Mutations at the interface of an 89-residue minibinder and a Peptidase S24/S26A/S26B/S26C domain-containing protein from Ancylobacter

Target sequence: MSGDLFGQAVPATALLSPQLRLEMVPSDTMEPTLRSRWDHVLVRPCTSYEGEGIYLMSDPFGGVKLTRASSTLGGRKGHLLLYSDNKHYGEHVVERDWFDESVLAIVVADVKVRDARLLMPAPASREVRP
Starting binder sequence: NDDDDKELIRRVRLAILNKLYERRDELKEIFGFDSDEDFLYIVMKSANAYLKGEYDKVKEVVKKYDDDDKLLENILKFLKEVKNEVLNQ

The target site combines strand residues (Arg21, Glu23, Val43, Arg44, Pro45, Leu56, Ser58, Gly62, Gly63, Val64, Leu104) with a short acidic helical stretch (Asp97, Asp100, Glu101) and loop residues such as Pro26 and Thr47. It therefore offers apolar patches bordered by charge. The starting binder covers it with two helices. On helix 1, Leu14, Leu17 and Tyr21 supply apolar and aromatic contacts, while Lys6, Arg10, Arg13 and Arg24 lie near acidic target residues. On helix 2, Glu37, Tyr41, Met44, Asn48 and Lys52 face the target. Every structure and every binding outcome described here is computed; none is measured. Each mutant is compared with the current lead, which at first is the starting binder.

Quick pass on L14V+E22K+Y41F: predicted to hurt binding badly, so the lead stands. In the lead, Leu14 packs against the target's Pro45, Cys46 and Thr47, Tyr41 lies against Ser58, Gly62 and Gly63, and Glu22 only grazes Arg21. The mutant's complex is not modelled reliably, so its new contacts cannot be read. Lysine at 22 would bring positive charge towards Arg21, a possible but unisolated cause.

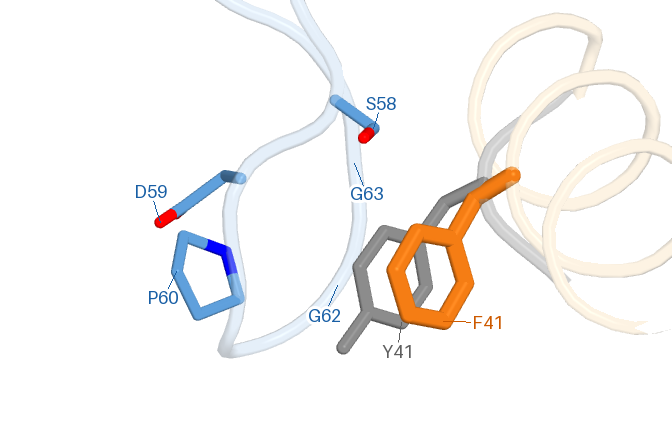
Y41F, with the old side chain in gray, the new one in orange and the target's Ser58, Asp59, Pro60, Gly62 and Gly63 in blue. The close-ups each come from a single predicted structure, whose polar contacts are dashed; the description keeps to bonds found in a majority of the models.

If you make L17A+K52G in this binder, predicted binding to the target goes down sharply, and the lead is kept. Leu17 packs on the target's Leu104, and Lys52 forms a salt bridge with Glu101. Alanine is smaller and glycine has no charge, so lost packing, lost attraction or both may be responsible. The model gives no dependable placement for the mutant.

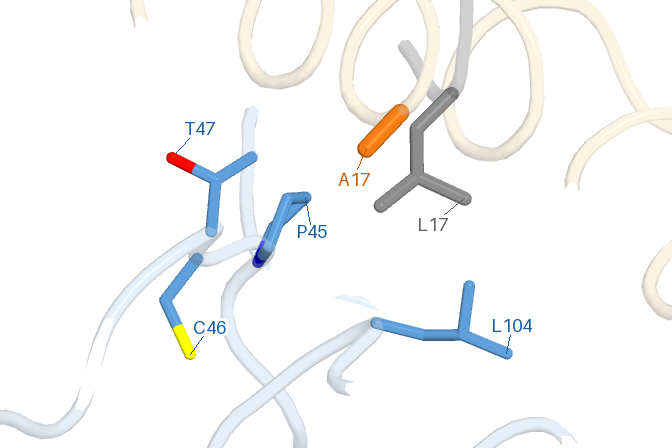
L17A beside the target's Pro45, Cys46, Thr47 and Leu104.

For the binder carrying Y21S+Y41S, the association with the target is predicted to be strongly disfavored relative to the current lead, which remains in place. Tyr21 packs on the target's Arg21 and Pro45, and Tyr41 on Ser58 and the two glycines. Serine is small and polar, so lost packing at one or both positions is a plausible reason. The modelled pose is too uncertain to show more.

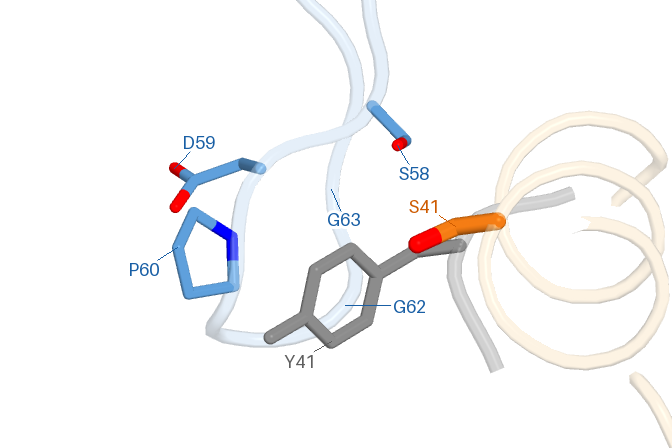
Y41S beside the target's Ser58, Asp59, Pro60, Gly62 and Gly63.

Quick pass on Y41G+N48S: predicted to be binding-neutral, and the lead is not replaced. Gly41 keeps only marginal contact with the target's Ser58, Gly63 and Val64, while Ser48 preserves the side-chain hydrogen bond that Asn48 makes to the backbone of Glu101. Arg10 also loses its salt bridge with Asp100. The contacts do not explain why so much can go at no predicted cost, but the Tyr41 ring is evidently not indispensable in the model.

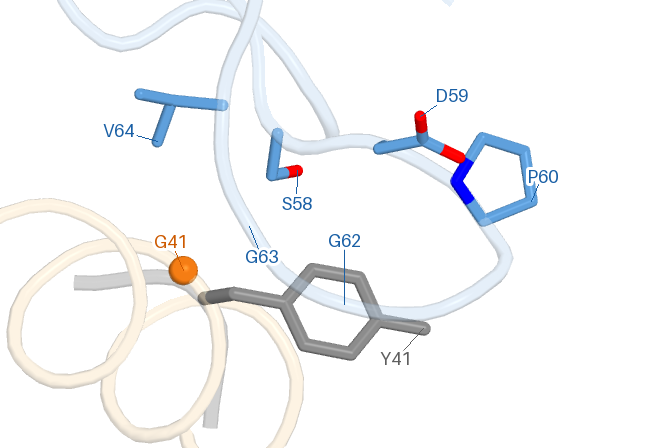
Y41G beside the target's Ser58, Asp59, Pro60, Gly62, Gly63 and Val64.

If you make L17R+Y21L+K45R in this binder, binding to the target is predicted to go down by a wide margin, leaving the lead unchanged. Leu17 meets the target's Leu104, Tyr21 meets Arg21 and Pro45, and Lys45 has no steady contact. Arginine at 17 would set a charge against an apolar leucine, a likely contributor, although the three mutations are not separated and the resulting pose is unreliable.

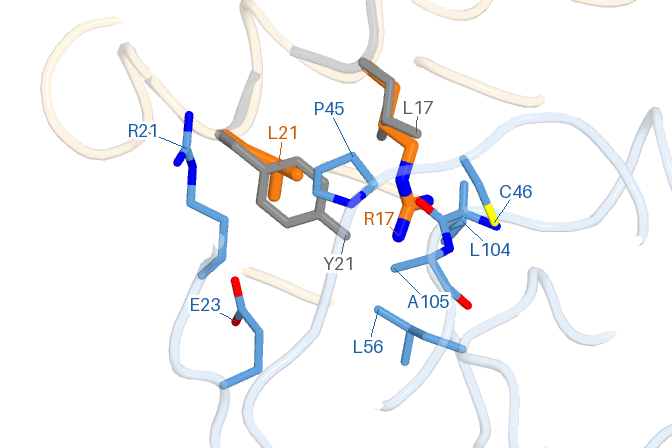
L17R and Y21L, laid onto the earlier design's pose, near the target's Arg21, Glu23, Pro45, Cys46, Leu56, Leu104 and Ala105.

For the binder carrying Y21W+E22Y, the association with the target is predicted to be on par with the current lead, which is retained. Trp21 keeps the contacts with the target's Arg21 and Pro45 and adds Glu23, Val43 and Leu56; Tyr22 now packs on Arg21. Leu14 loses its contact with Cys46. A large aromatic side chain is evidently tolerated at 21, but the wider contact brings no predicted gain.

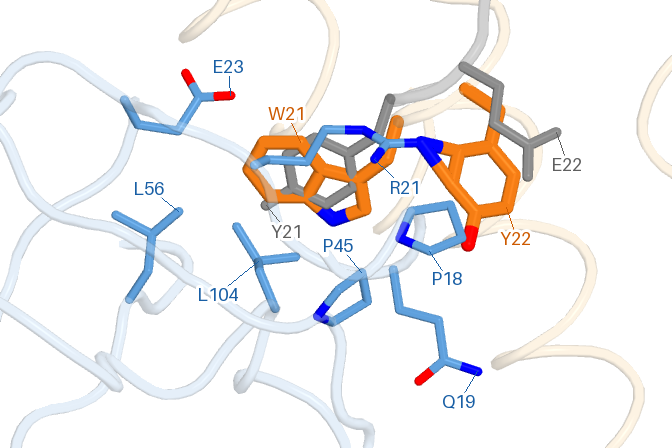
Y21W and E22Y near the target's Pro18, Gln19, Arg21, Glu23, Pro45, Leu56 and Leu104.

Quick pass on R10N+Y41L: predicted to hurt binding, so the lead holds. Arg10 forms a salt bridge with the target's Asp100, whereas Asn10 only brushes Thr47. Leu41 packs on Gly62 but gives up Ser58 and Gly63. Asparagine carries no charge to attract Asp100, which may contribute, but the two mutations cannot be told apart.

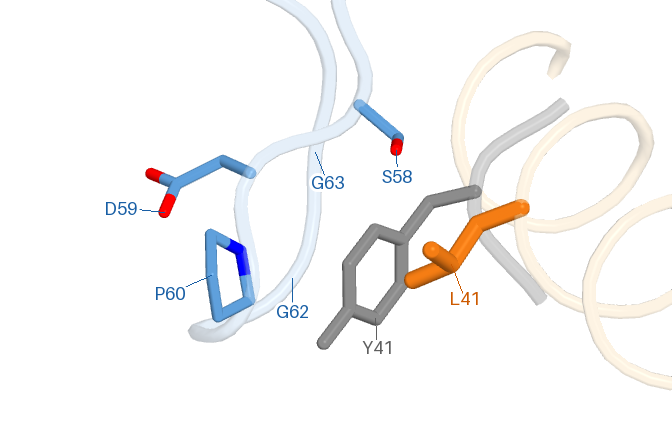
Y41L, from the mutant that also carries R10N, beside the target's Ser58, Asp59, Pro60, Gly62 and Gly63.

If you make L14Q+Y41L in this binder, predicted binding to the target goes down, and the lead is unchanged. Gln14 gains hydrogen bonds to Thr47, through both its side chain and its backbone, but loses the packing of Leu14 on Pro45 and Cys46. Leu41 keeps Ser58 and Gly62, and the binder's Glu37 loses its salt bridge with the target's Arg37. A polar side chain may suit the apolar surroundings of position 14 poorly, despite the new hydrogen bonds.

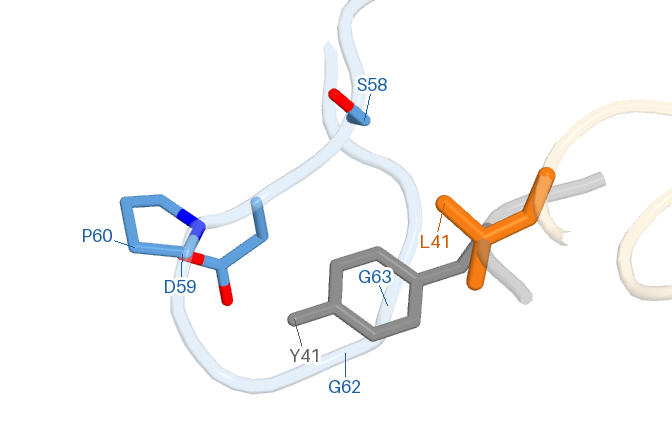
Y41L, from the mutant that also carries L14Q, beside the target's Ser58, Asp59, Pro60, Gly62 and Gly63.

For the binder carrying R13T+M44L, the association with the target is predicted to be heavily disfavored relative to the current lead, which stays. Arg13 packs on the target's Thr47 and Glu101, and Met44 on Leu104. Threonine is shorter and uncharged, so it may lose the attraction to Glu101. Leucine remains apolar, yet its share of the damage is unknown, and no trustworthy pose shows the new contacts.

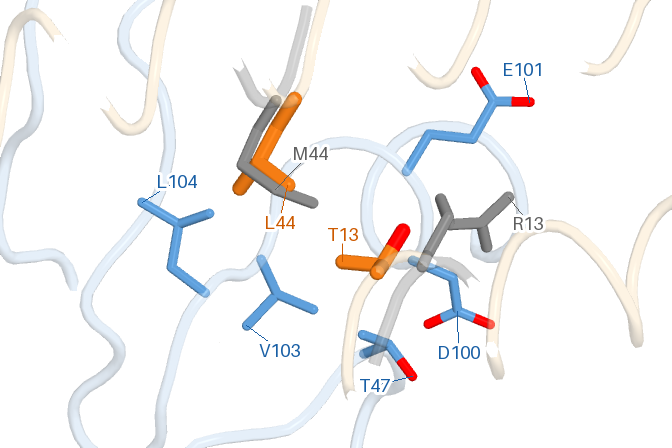
R13T and M44L, laid onto the earlier design's pose, near the target's Thr47, Asp100, Glu101, Val103 and Leu104.

Quick pass on D5K+Y21F: predicted to help binding, and both mutations are carried into the new lead. Residue 5 has no steady target contact before or after. Phe21 keeps Arg21 and Pro45 and adds Glu23 and Leu56, while Lys6 and Arg10 lose their salt bridges with Asp97 and Asp100. The less polar phenylalanine ring may suit this partly apolar pocket better, though D5K is not ruled out as a contributor.

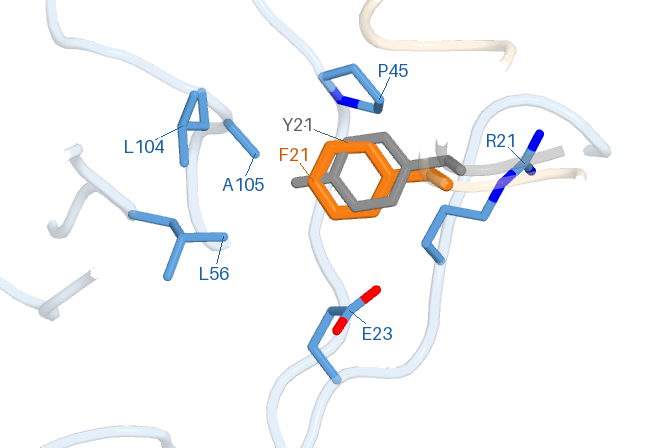
Y21F beside the target's Arg21, Glu23, Pro45, Leu56, Leu104 and Ala105.

If you make E7K+L8F+L87E in this binder, binding to the target is predicted to stay put, and the lead is not replaced. None of the three positions, two on helix 1 and one on helix 4, has a steady target contact before or after mutation. The flat result is consistent with their distance from the interface.

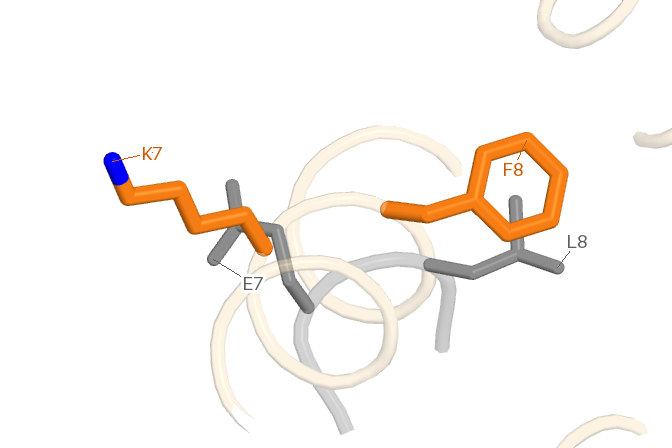
E7K and L8F, with no target residue close enough to be drawn.

For the binder carrying F21Y+M44R, the association with the target is predicted to be far less favored than that of the current lead, which is kept. Phe21 packs on the target's Arg21, Glu23, Pro45 and Leu56, and Met44 on Leu104. Since tyrosine at 21 served the starting binder, the charge that M44R brings to an apolar contact is the likelier problem, though this is not isolated. The mutant's own pose is unclear.

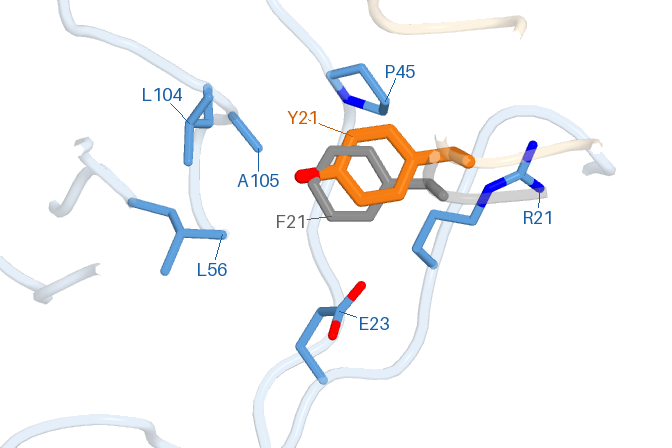
F21Y beside the target's Arg21, Glu23, Pro45, Leu56, Leu104 and Ala105.

Quick pass on R24A+K45Q: predicted to help binding, so both mutations enter the new lead. Arg24 gives up its salt bridge with the target's Glu23, and Ala24 packs on Arg21 instead. Gln45 gains a hydrogen bond to Ser58. Elsewhere, Lys6 regains its salt bridge with Asp97 and Arg13 gains a side-chain hydrogen bond to the backbone of Val103. These gains may outweigh the lost charge pair, but neither mutation can be credited alone.

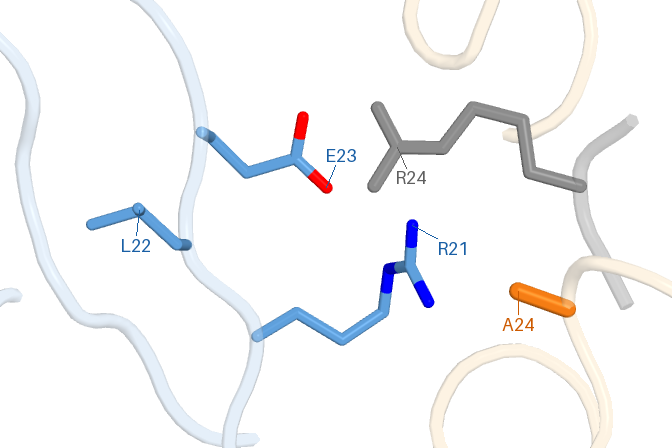
R24A beside the target's Arg21, Leu22 and Glu23.

If you make A24E+Y41M in this binder, predicted binding to the target drops steeply, and the lead remains. Glu24 forms a salt bridge with the target's Arg21 but also sits close to Glu23, while Met41 packs only on Gly63, without Ser58 or Gly62. Repulsion between the two glutamates is one plausible cost, with reduced contact at 41 another.

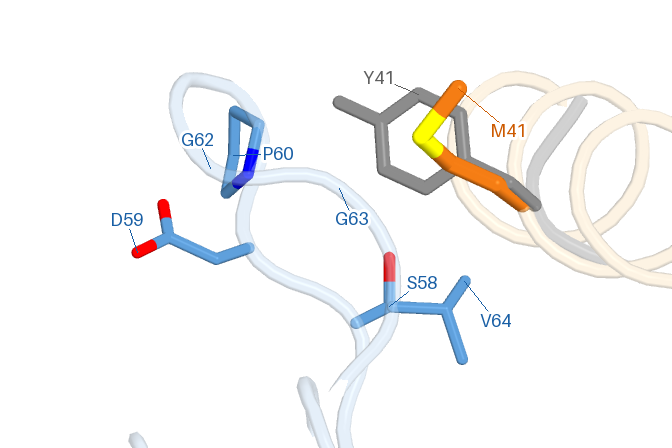
Y41M beside the target's Ser58, Asp59, Pro60, Gly62, Gly63 and Val64.

For the binder carrying R13Y+K52H, the association with the target is predicted to be strongly disfavored relative to the current lead, which is unchanged. The Arg13 side chain hydrogen-bonds to the backbone of Asp100, Glu101 and Val103, and Lys52 forms a salt bridge with Glu101. Tyrosine is uncharged and histidine is mostly so at neutral pH, so weaker attraction to this acidic stretch is a reasonable inference. The new contacts are not resolved with confidence.

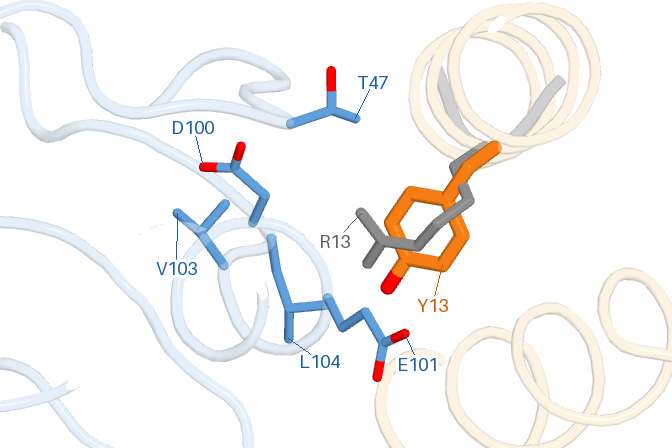
R13Y, laid onto the earlier design's pose, near the target's Thr47, Asp100, Glu101, Val103 and Leu104.

Quick pass on R13S+D36E: predicted to hurt binding severely, leaving the lead as it was. Arg13 has the contacts just described; Asp36 forms a salt bridge with the target's Arg21 while lying near Glu23. Serine is short and uncharged and may not replace arginine beside Glu101. Glutamate keeps the charge of Asp36 but is longer, and its effect remains unknown because the complex is not placed reliably.

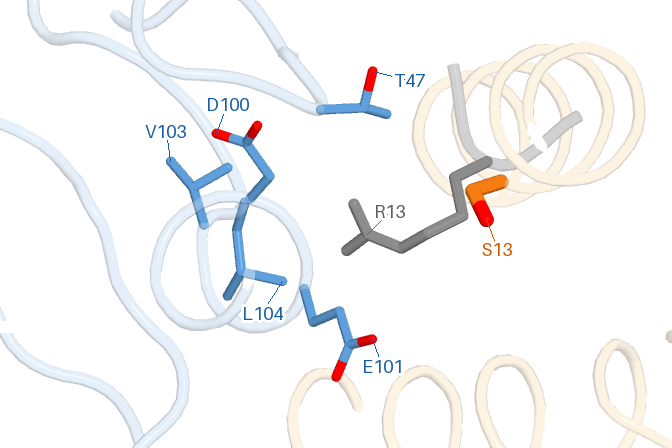
R13S beside the target's Thr47, Asp100, Glu101, Val103 and Leu104.

If you make E37D+F39M+Q45V in this binder, predicted binding to the target goes up, and all three mutations join the new lead. Glu37 pairs with the target's Arg37 and packs on Pro26 and Val64; Asp37 pairs with Arg21 instead, keeps Val64 and lies near Glu23. Residue 39 has no steady contact, and Val45 loses the hydrogen bond to Ser58. Leu40 now packs on Leu104. The new charge pair and apolar contact may help, but the mutations are not separated.

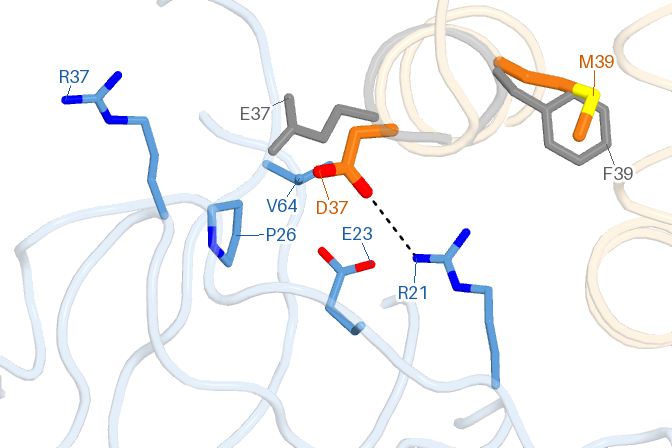
E37D and F39M near the target's Arg21, Glu23, Pro26, Arg37 and Val64.

The best design overall is this last lead, which carries D5K+Y21F+R24A+E37D+F39M+K45V relative to the start and is predicted to bind far better than it.

Final binder sequence: NDDDKKELIRRVRLAILNKLFERADELKEIFGFDSDDDMLYIVMVSANAYLKGEYDKVKEVVKKYDDDDKLLENILKFLKEVKNEVLNQ

In its confidently modelled interface, Phe21 packs on the target's Gln19, Arg21, Val43, Arg44, Pro45 and Ala105. Leu17, Leu40 and Met44 gather on Leu104, while Arg13, Asn48 and Lys52 engage Glu101.

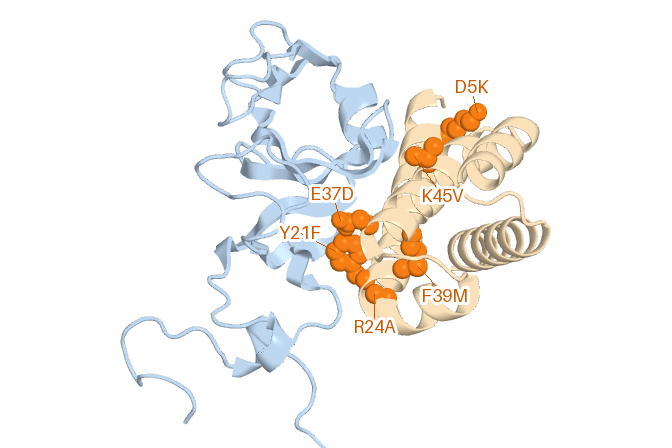
The whole final complex, with the target in pale blue, the binder in pale orange and the side chains that differ from the start as orange spheres.

Taken together, the predictions favor a binder with an apolar core and selective charge at its edges. Position 21 favors an aromatic side chain: phenylalanine accompanies a gain and tryptophan holds level, whereas serine and leucine appear only in much weaker combinations. Positions 17 and 44, facing the target's Leu104, are best left as leucine and methionine; alanine or arginine at 17, and leucine or arginine at 44, all coincide with large losses. Leucine is also the safest choice at 14.

Near the acidic stretch, arginine at 13 and lysine at 52 look important, since every replacement tried falls in a severely weakened mutant, always alongside another mutation. A side chain able to hydrogen-bond to the backbone of Glu101 suits position 48, where serine is tolerated in place of asparagine. The salt bridges of Lys6 and Arg10 seem less critical, because a lead improves even as both are lost.

Around the target's Arg21 and Glu23, charge needs care: alanine at 24 and aspartate at 37 accompany gains, while glutamate at 24 accompanies a large loss. Tyrosine at 41 is never improved upon, but glycine comes out level in one combination, so its value remains uncertain. What to avoid, on these predictions, is charge against Leu104, uncharged replacements at 13 and 52, and a negative side chain at 24 beside Glu23.